The target is an Apple domain-containing protein from Penicillium brevicompactum, and the sequence shown may be just one domain of it.

Target sequence: MPSIYASVFLATALALSGAQASSECYQSVHNSTMGFFSGAAFSFSYEVQTAADCLNWCGSLEKCQAWLYVGTECDLYRTAPLSVAEIPGFTLGACV

The binder is an antibody Fv, numbered sequentially along each of its chains, VH and VL.

Starting design: VH: EVQLQQSGAELVKAGASVKLSCPASGLSIKNSIIHWVKQRPEQGLEWIGRILVEYAYTKFDPKFQGKATITADTSSNTAYLQLSSLTSEDTAVYYCARVEENNIEYWGQGTTLTVSS VL: DIQMTQSSSSFSVSLGDRVTITCKATEDIYNRLAWYQQKPGSAPRLLISGASTLQTGVPSRFSGSGSGKDYTLSITSLQTEDVATYYCQQYYSSPLTFGGGTKLEIK

In silico complex, binder last:
């Protein structure tokens, strides 16, 4: 008898998948990738020391769906990028 | 000692283009974020745009898209502002400036551009 | 775009006065505000960043305050060298935008 444990595990996996669908896109990290957006970033900083710090800043803000990190600059966006390109030095956090 | 020594005054005819220079000394421009700011007496200070020099990553005020181009040459340690299709509205002082931390802190002395008809 | 408004274009002031210059943003800028001083024929000089952080070498008679959309620059005991035009500037969002400036003139 495949266990109730397997059914609970599948339900847990589905709940996590649902939580990732829209508001969690900033967690999808793409190295060496630049994003091109339809509008300006709603905020930015030149003093963000790591891409992880940029990700965490975006995650602290309900309206942030994507971020772009280069050098020590972190740009925060309300929308997904319109397109992406492989460009060294850029890190993108967004759903494809 | 950090200095941004901008080019001298420019007199240019309407319809032409001009390229303003911002050579730096006492710092490497490669590791710099360089801003360009326009000042007309009646308009105050207007942000044109900026470049992260190492990455050639630019941002502009939409009002200057198509008017302004910002570049840098790390071998000459110089940033540039090019203005195209000049009109009398482009007559102004143009500043280059370097960011320290999050703020524009080191300013060049400015280049006066006069556009003649 | 975030617009910055300085409601007074000029003040007539006397030496020793306390002067308060105001700046209003069209949106919250979360203290990402700078104040610049500019004298005729010179480039702007950064006085204050982060709404209230005094830059190195700026006299302690200058101070900044405010939050949200509303910010102020204060000068206590005005000196002759403080006669200048003062600009606020937000750096929360691109494009960066300046206020229209407030010129101090001696009575």
């Amino acid at each position: 008898m495949p266990s109730i444990y397997a059914s609970v595990f599948l339900a847990t996996a589905l709940a996590l998948s649902g939580a990732q669908a829209s508001s969690e896109c900033y967690q999808s990290v793409h190295n060496s990738t630049m994003g091109f957006f339809s509008g300006a970033a709603f905020s930015f900083s030149y003093e963000v020391q790591t891409a992880a710090d940029c990700l965490n800043w975006c995650g602290s803000l309900e309206k942030c769906q994507a971020w772009l990190y280069v050098g020590t600059e972190c740009d925060l966006y309300r929308t997904a990028p319109l397109s992406v390109a492989e460009i060294p030095g850029f890190t993108l956090g967004a759903c494809v | 000692e950090v200095q941004l020594q901008q080019s001298g005054a420019e007199l240019v005819k309407a319809g032409a283009s001009v390229k303003l220079s911002c050579p730096a000394s006492g710092l490497s421009i490669k590791n710099s974020i360089i801003h360009w700011v326009k000042q007309r007496p009646e308009q105050g200070l207007e942000w044109i745009g900026r470049i992260l020099v190492e990455y050639a990553y630019t941002k502009f005020d939409p009002k200057f898209q198509g008017k302004a181009t910002i570049t840098a040459d790390t071998s000459s340690n110089t940033a540039y502002l090019q203005l195209s299709s000049l009109t009398s509205e482009d007559t102004a002082v143009y500043y280059c400036a370097r960011v320290e931390e999050n703020n524009i802190e080191y300013w060049g002395q400015g280049t006066t551009l006069t556009v003649s008809s | 775009d975030i617009q910055m408004t300085q409601s007074s274009s000029s003040f007539s002031v006397s030496l020793g006065d306390r002067v308060t210059i105001t700046c209003k943003a069209t949106e919250d800028i979360y203290n990402r505000l700078a104040w610049y001083q500019q004298k005729p024929g010179s480039a702007p000089r950064l006085l204050i960043s982060g709404a209230s952080t005094l830059q190195t070498g700026v006299p302690s008679r200058f101070s900044g305050s405010g939050s949200g959309k509303d910010y102020t620059l204060s000068i206590t005991s005005l000196q002759t060298e403080d006669v200048a035009t003062y600009y606020c500037q937000q750096y929360y969002s691109s494009p960066l935008t300046f206020g229209g400036g407030t010129k101090l003139e001696i009575k």

The site on the target has two parts. One is the stretch from Ala40 to Glu47, which presents Phe44, Tyr46 and exposed backbone groups. The other is a largely hydrophobic patch formed by Met34, Leu68, Val70 and Phe90, bordered by acidic Glu73 and Asp75. All structures and outcomes here come from model predictions, not experiments.

In the starting design, VH Ile33, His35, Arg50 and Val99 surround target Tyr46. CDR-H2 covers the patch with VH Tyr55 and Tyr57, while VH Arg50 and Lys59 form salt bridges to its acidic border. CDR-H3 meets target Glu47, and VL lies along Ser43 and Phe44. Each candidate is made from, and compared with, the best design so far, called the parent.

The first candidate, VH Y57R/VL Y92N, is predicted to diminish binding sharply. In the parent, VH Tyr57 rests on target Met34, Val70, Glu73 and Phe90 and hydrogen bonds to Asp75. VL Tyr92 lies against target Ser43 and uses its backbone to hydrogen bond with Ser43 and Phe44. The candidate has no reliable pose, so its contacts cannot be read. Removing two interface rings at once is a plausible cause, but their shares are unknown.

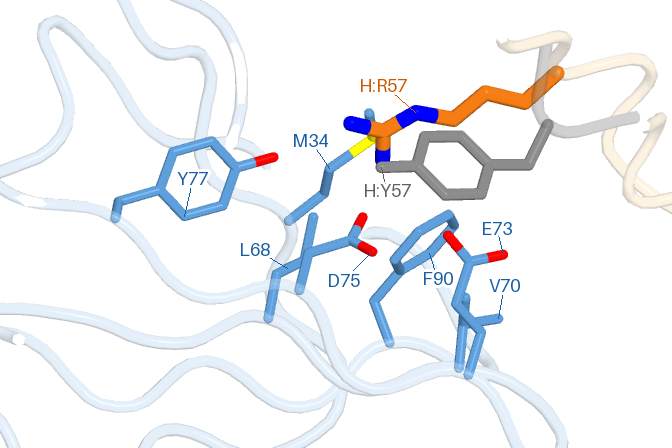
VH Y57R beside target Met34, Val70, Glu73, Asp75 and Phe90, with the old side chain in gray, the new one in orange and target residues in blue. Here and below, any dashes link polar atoms that lie close in one sampled model; the text counts only contacts that most of the models share.

With VH E101G, computed binding goes up. Glu101, in CDR-H3, presses against target Glu47, putting two negative charges close together. Glycine only grazes Tyr46 and Glu47, and elsewhere VH Leu52 shifts from target Glu73 to Val70. Relief of repulsion is a likely explanation, although glycine's small size and backbone freedom may also matter. This candidate becomes the parent.

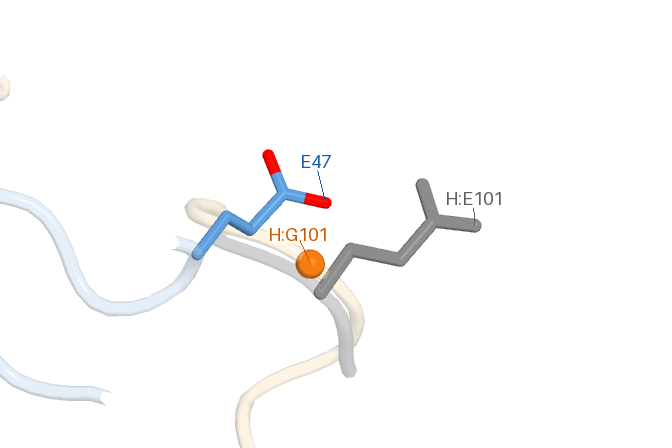
VH E101G next to target Glu47.

For VH L52H/G101L, the predicted effect is strongly negative. His52 keeps leucine's contact with target Val70 and adds a hydrogen bond to Glu73. Leu101 lies against target Glu47, to which VH Asn102 gains a backbone hydrogen bond. These added contacts do not explain the loss. Burying a polar ring or crowding a carboxylate with leucine could each carry a cost, and neither swap is kept.

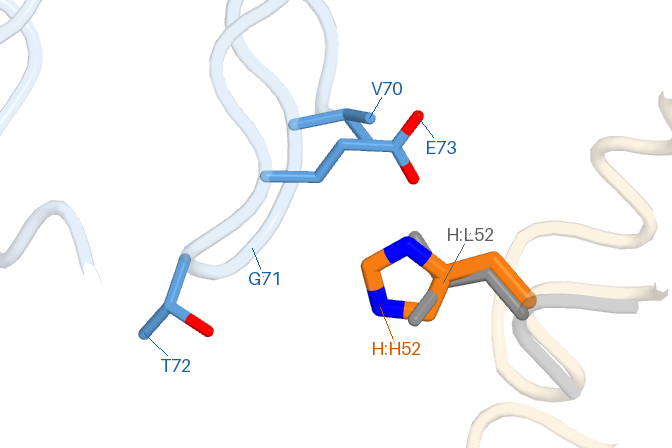
VH L52H near target Val70, Gly71, Thr72 and Glu73.

VL Y91N/S93A scores about level with the parent. Both positions are in CDR-L3. Residue 91 hardly reaches target Phe44 as either tyrosine or asparagine. Ser93 hydrogen bonds to the backbone of target Phe42, whereas alanine only brushes Phe42, Ser43 and Phe44. That bond appears dispensable in this combination, and the parent stays.

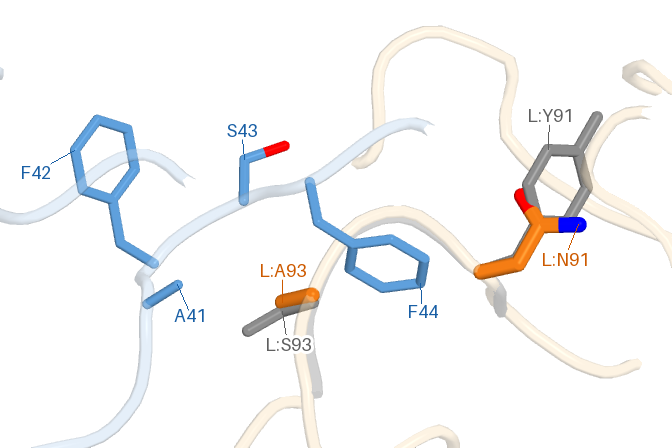
VL Y91N/S93A alongside target Ala41, Phe42, Ser43 and Phe44.

Computed binding falls steeply with VH Y55F/VL R32V. Phe55 covers target Val70, Gly71 and Gly89 just as tyrosine does. In CDR-L1, however, Arg32 hydrogen bonds to the backbone of target Phe44, and the short, nonpolar valine makes no lasting contact. The visible change points toward the VL swap, though the pair does not isolate it.

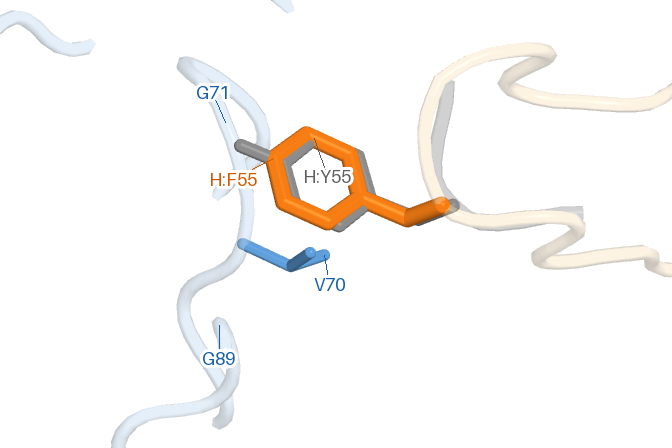
VH Y55F over target Val70, Gly71 and Gly89.

The candidate VH V99I/VL Y91S scores below the parent. Isoleucine at VH 99, in CDR-H3, sits against target Tyr46 as valine does, and serine at VL 91 remains at the fringe of Phe44. The contacts offer no explanation. An extra methyl group might crowd Tyr46, or serine might support its own loop less well.

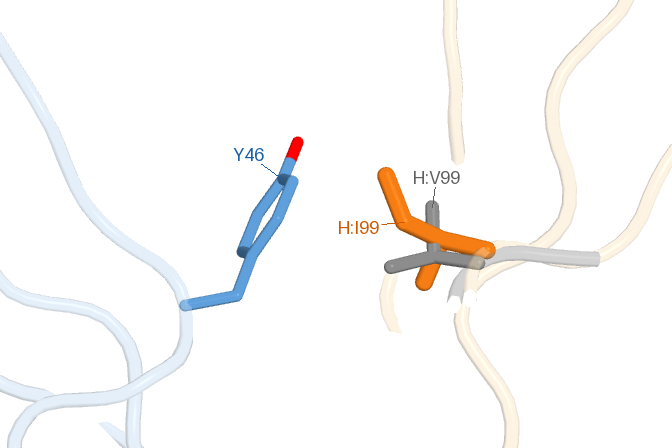
VH V99I against target Tyr46.

VH H35Y/Y57R has a negative predicted effect. In CDR-H1, Tyr35 replaces histidine's hydrogen bond to target Tyr46 with simple packing. Arg57 touches only target Phe90, giving up Met34, Val70, Glu73 and Asp75, and forms no salt bridge despite the nearby acids. The losses spread: VH Arg50 no longer hydrogen bonds to Tyr46, VH Leu52 leaves Val70, and VH Tyr55 leaves Gly89. Both parts of the site seem to be disturbed.

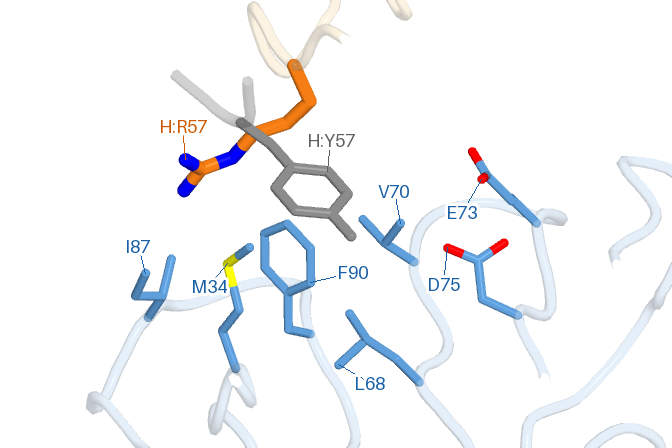
VH Y57R near target Met34, Val70, Glu73, Asp75 and Phe90.

VH Y55F/G101D is predicted to diminish binding greatly. Phe55 again preserves the contacts with target Val70, Gly71 and Gly89. Asp101 returns a negative charge to the neighborhood of target Glu47, and VH Asn102 gains a backbone hydrogen bond to that residue. Renewed repulsion is the natural suspect, consistent with the gain from removing Glu101.

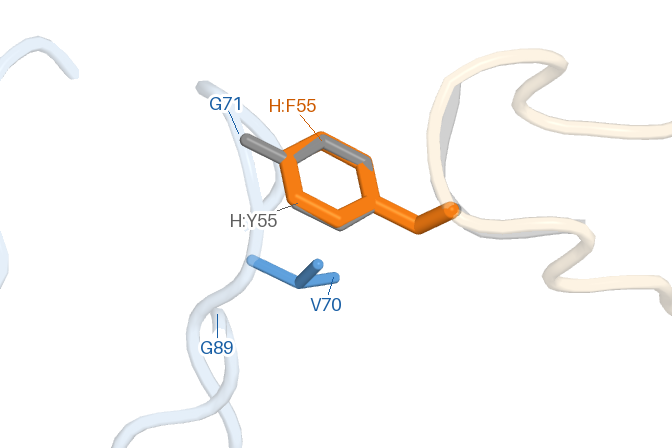
VH Y55F with target Val70, Gly71 and Gly89.

With VH Y55F/VL Y92D, computed binding is essentially unchanged. Phe55 keeps its contacts and also reaches target Phe90. Asp92 retains the backbone hydrogen bonds to target Ser43 and Phe44 and trades ring packing for another hydrogen bond to Ser43, while VL Arg32 loses its bond to Phe44. Tolerance of Y55F here suggests that its partners caused most of the two earlier losses, unless Y92D compensates for it. The parent is retained.

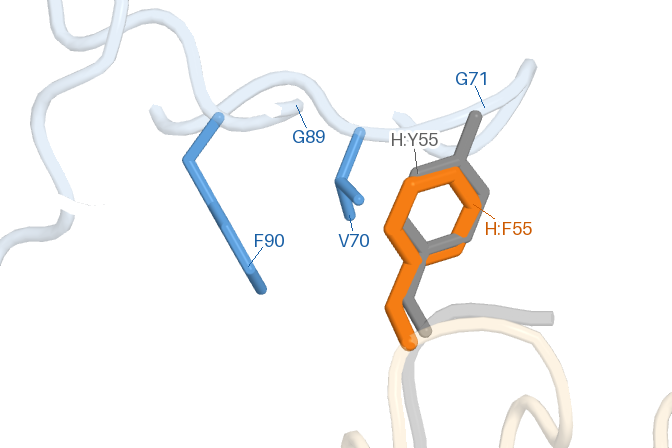
VH Y55F beside target Val70, Gly71, Gly89 and Phe90.

The single swap VL S93D scores far below the parent. Aspartate lies against target Phe42 without serine's hydrogen bond to its backbone, and neighboring VL Tyr92 loses its backbone bond to Ser43. Since alanine also gives up the serine bond and is tolerated, the likelier problem is a larger, charged group that unsettles the pairing of CDR-L3 with the target.

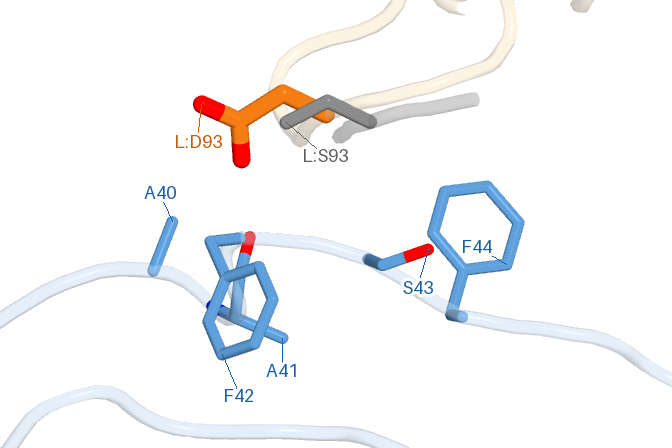
VL S93D beside target residues Ala40 through Phe44.

For VH Y57K/G101A, the predicted effect is severely negative. The model finds no dependable pose, so new contacts are unknown. Lysine removes the ring that spans target Met34, Val70 and Phe90, and alanine adds a methyl group near Glu47. Either may contribute, but every candidate so far with a flexible, positive side chain at VH 57 has lost ground.

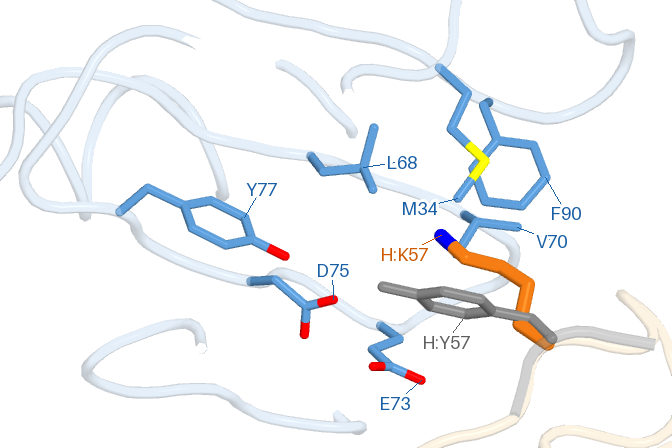
VH Y57K laid onto the parent's pose, near target Met34, Val70, Glu73, Asp75 and Phe90.

Computed binding goes down markedly with VH Y55Q/G101F. Gln55 holds on to target Val70 but not Gly71 or Gly89, surfaces that a flat ring probably covers better. Phe101 presses on target Glu47, and VH Leu52 replaces Tyr57 in touching Glu73. The extra backbone bond from VH Asn102 to Glu47 appears again, as it did with leucine and aspartate at 101, so it is no sign of improvement.

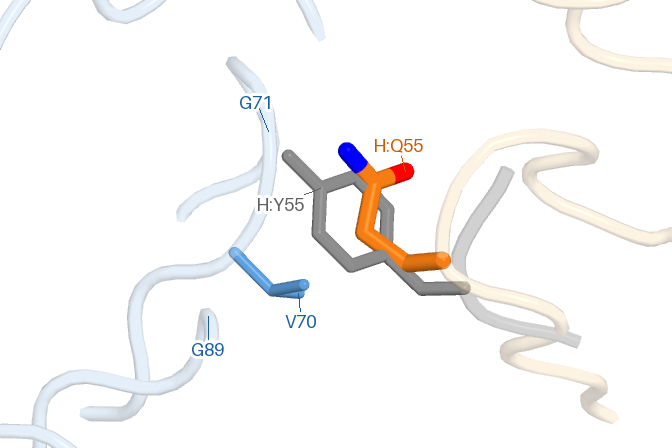
VH Y55Q above target Val70, Gly71 and Gly89.

VL Y92F makes little difference to predicted binding. Phenylalanine keeps the packing and backbone hydrogen bond with target Ser43, although the backbone bond to Phe44 drops out. The tyrosine hydroxyl evidently adds little, and the parent stays.

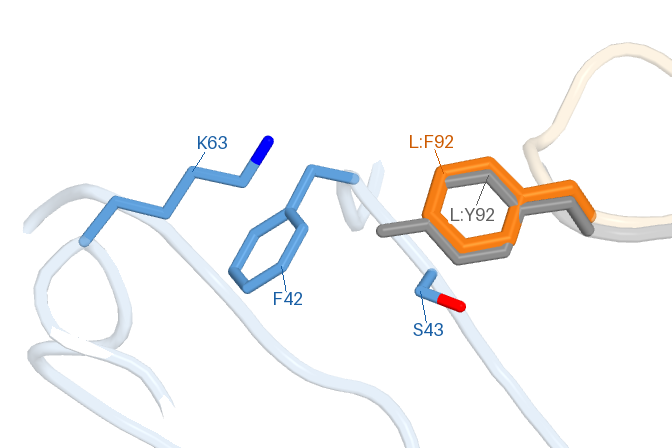
VL Y92F near target Phe42, Ser43 and Lys63.

On its own, VL R32S is predicted to diminish binding. Serine cannot match arginine's reach to the backbone of target Phe44 and makes no sustained contact, and VH Tyr55 also slips off Gly89. This isolates a contribution from Arg32 and fits the result with valine. Its hydrogen bond may not be the whole reason, because the Y55F/Y92D candidate loses that bond without a net penalty.

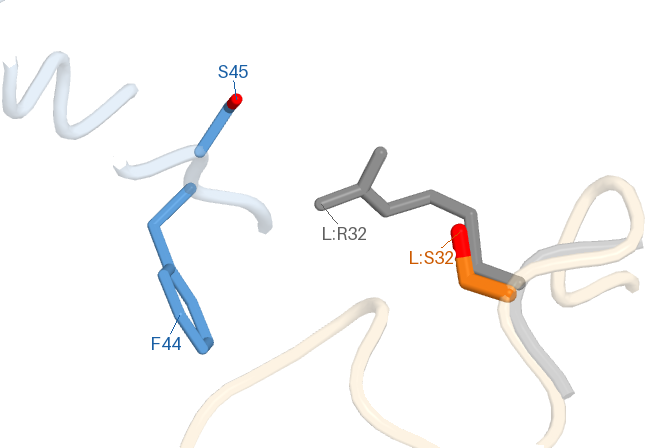
VL R32S facing target Phe44 and Ser45.

VL Y91N/L96V scores above the parent. Asn91 stays at the margin of target Phe44, and Val96, in CDR-L3, rests on that ring as leucine does. The contacts do not account for the gain, although a shorter side chain may let Phe44 settle more comfortably. Y91N brought no gain when paired with S93A, which hints at L96V without proving it. Both swaps pass into the new parent.

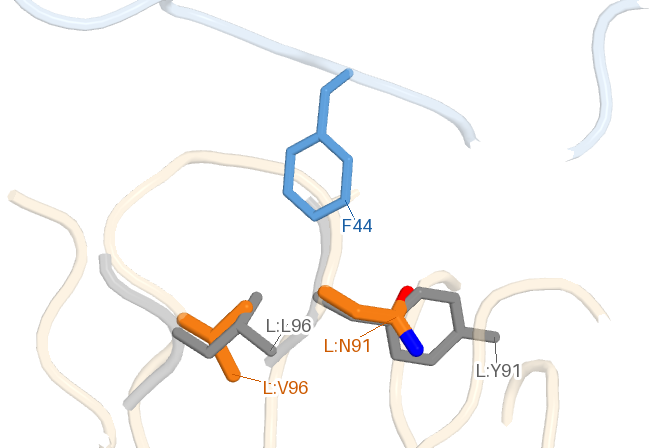
VL Y91N/L96V around target Phe44.

VL S93A/S94D is predicted to boost binding. Ala93 exchanges serine's hydrogen bond for packing on target Phe42. Asp94 keeps serine's contact with target Phe44 and adds a backbone-to-backbone hydrogen bond with Ala41, though it comes close to the like-charged Asp75. VH adjusts too: Arg50 reaches target Phe44, Tyr57 reaches Leu68, and Lys59 gives up its salt bridge to Glu73 while gaining a hydrogen bond to Tyr77. The longer backbone pairing and broader packing may outweigh the repulsion, perhaps eased by VH Lys59 on Asp75. The credit belongs to the pair, and both swaps are kept.

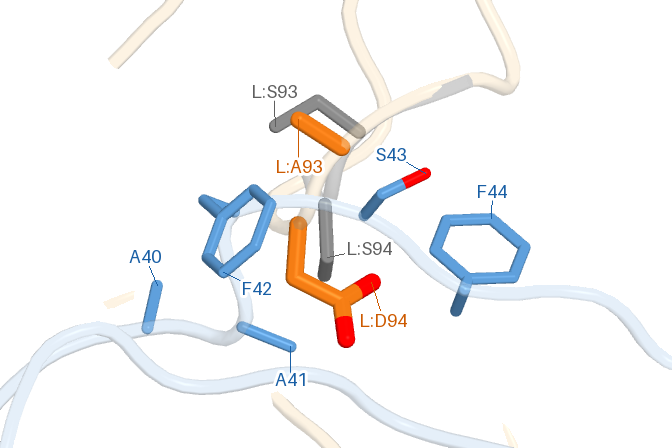
VL S93A/S94D along target residues Ala40 through Phe44.

This candidate is the best design overall. It carries VH E101G and VL Y91N/S93A/S94D/L96V, has a confidently modelled interface, and scores far above the starting design in predicted binding.

Final design: VH: EVQLQQSGAELVKAGASVKLSCPASGLSIKNSIIHWVKQRPEQGLEWIGRILVEYAYTKFDPKFQGKATITADTSSNTAYLQLSSLTSEDTAVYYCARVEGNNIEYWGQGTTLTVSS VL: DIQMTQSSSSFSVSLGDRVTITCKATEDIYNRLAWYQQKPGSAPRLLISGASTLQTGVPSRFSGSGSGKDYTLSITSLQTEDVATYYCQQNYADPVTFGGGTKLEIK

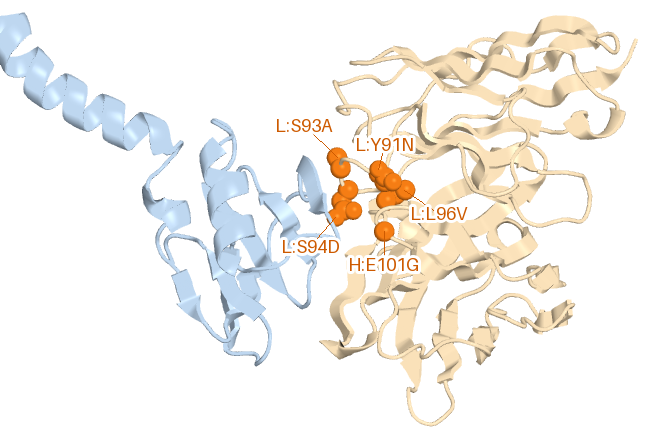
The final complex, with the target in pale blue, the binder in pale orange and the side chains that differ from the start as orange spheres.

The predictions favor a binder that holds both parts of this site. On the hydrophobic patch they favor aromatic rings: tyrosine at VH 57, which also hydrogen bonds to target Asp75, and tyrosine or phenylalanine at VH 55, with leucine at VH 52. VH Arg50 and Lys59 supply positive charge for the acidic border. Target Tyr46 is best served by the original VH Ile33, His35, Arg50 and Val99. Beside target Glu47, the preference is for glycine at VH 101, with VH Asn102 providing the hydrogen bonds.

Along target Ala41 to Phe44, the predictions favor backbone pairing with CDR-L3 and the long arginine at VL 32. The best combination has Asn91, Ala93, Asp94 and Val96 in VL, while VL 92 tolerates several side chains. The predictions argue against acid at VH 101 or VL 93 and against shortening VL Arg32. On the evidence of paired swaps only, they also discourage bulk at VH 101, a positive side chain at VH 57, and larger residues around target Tyr46.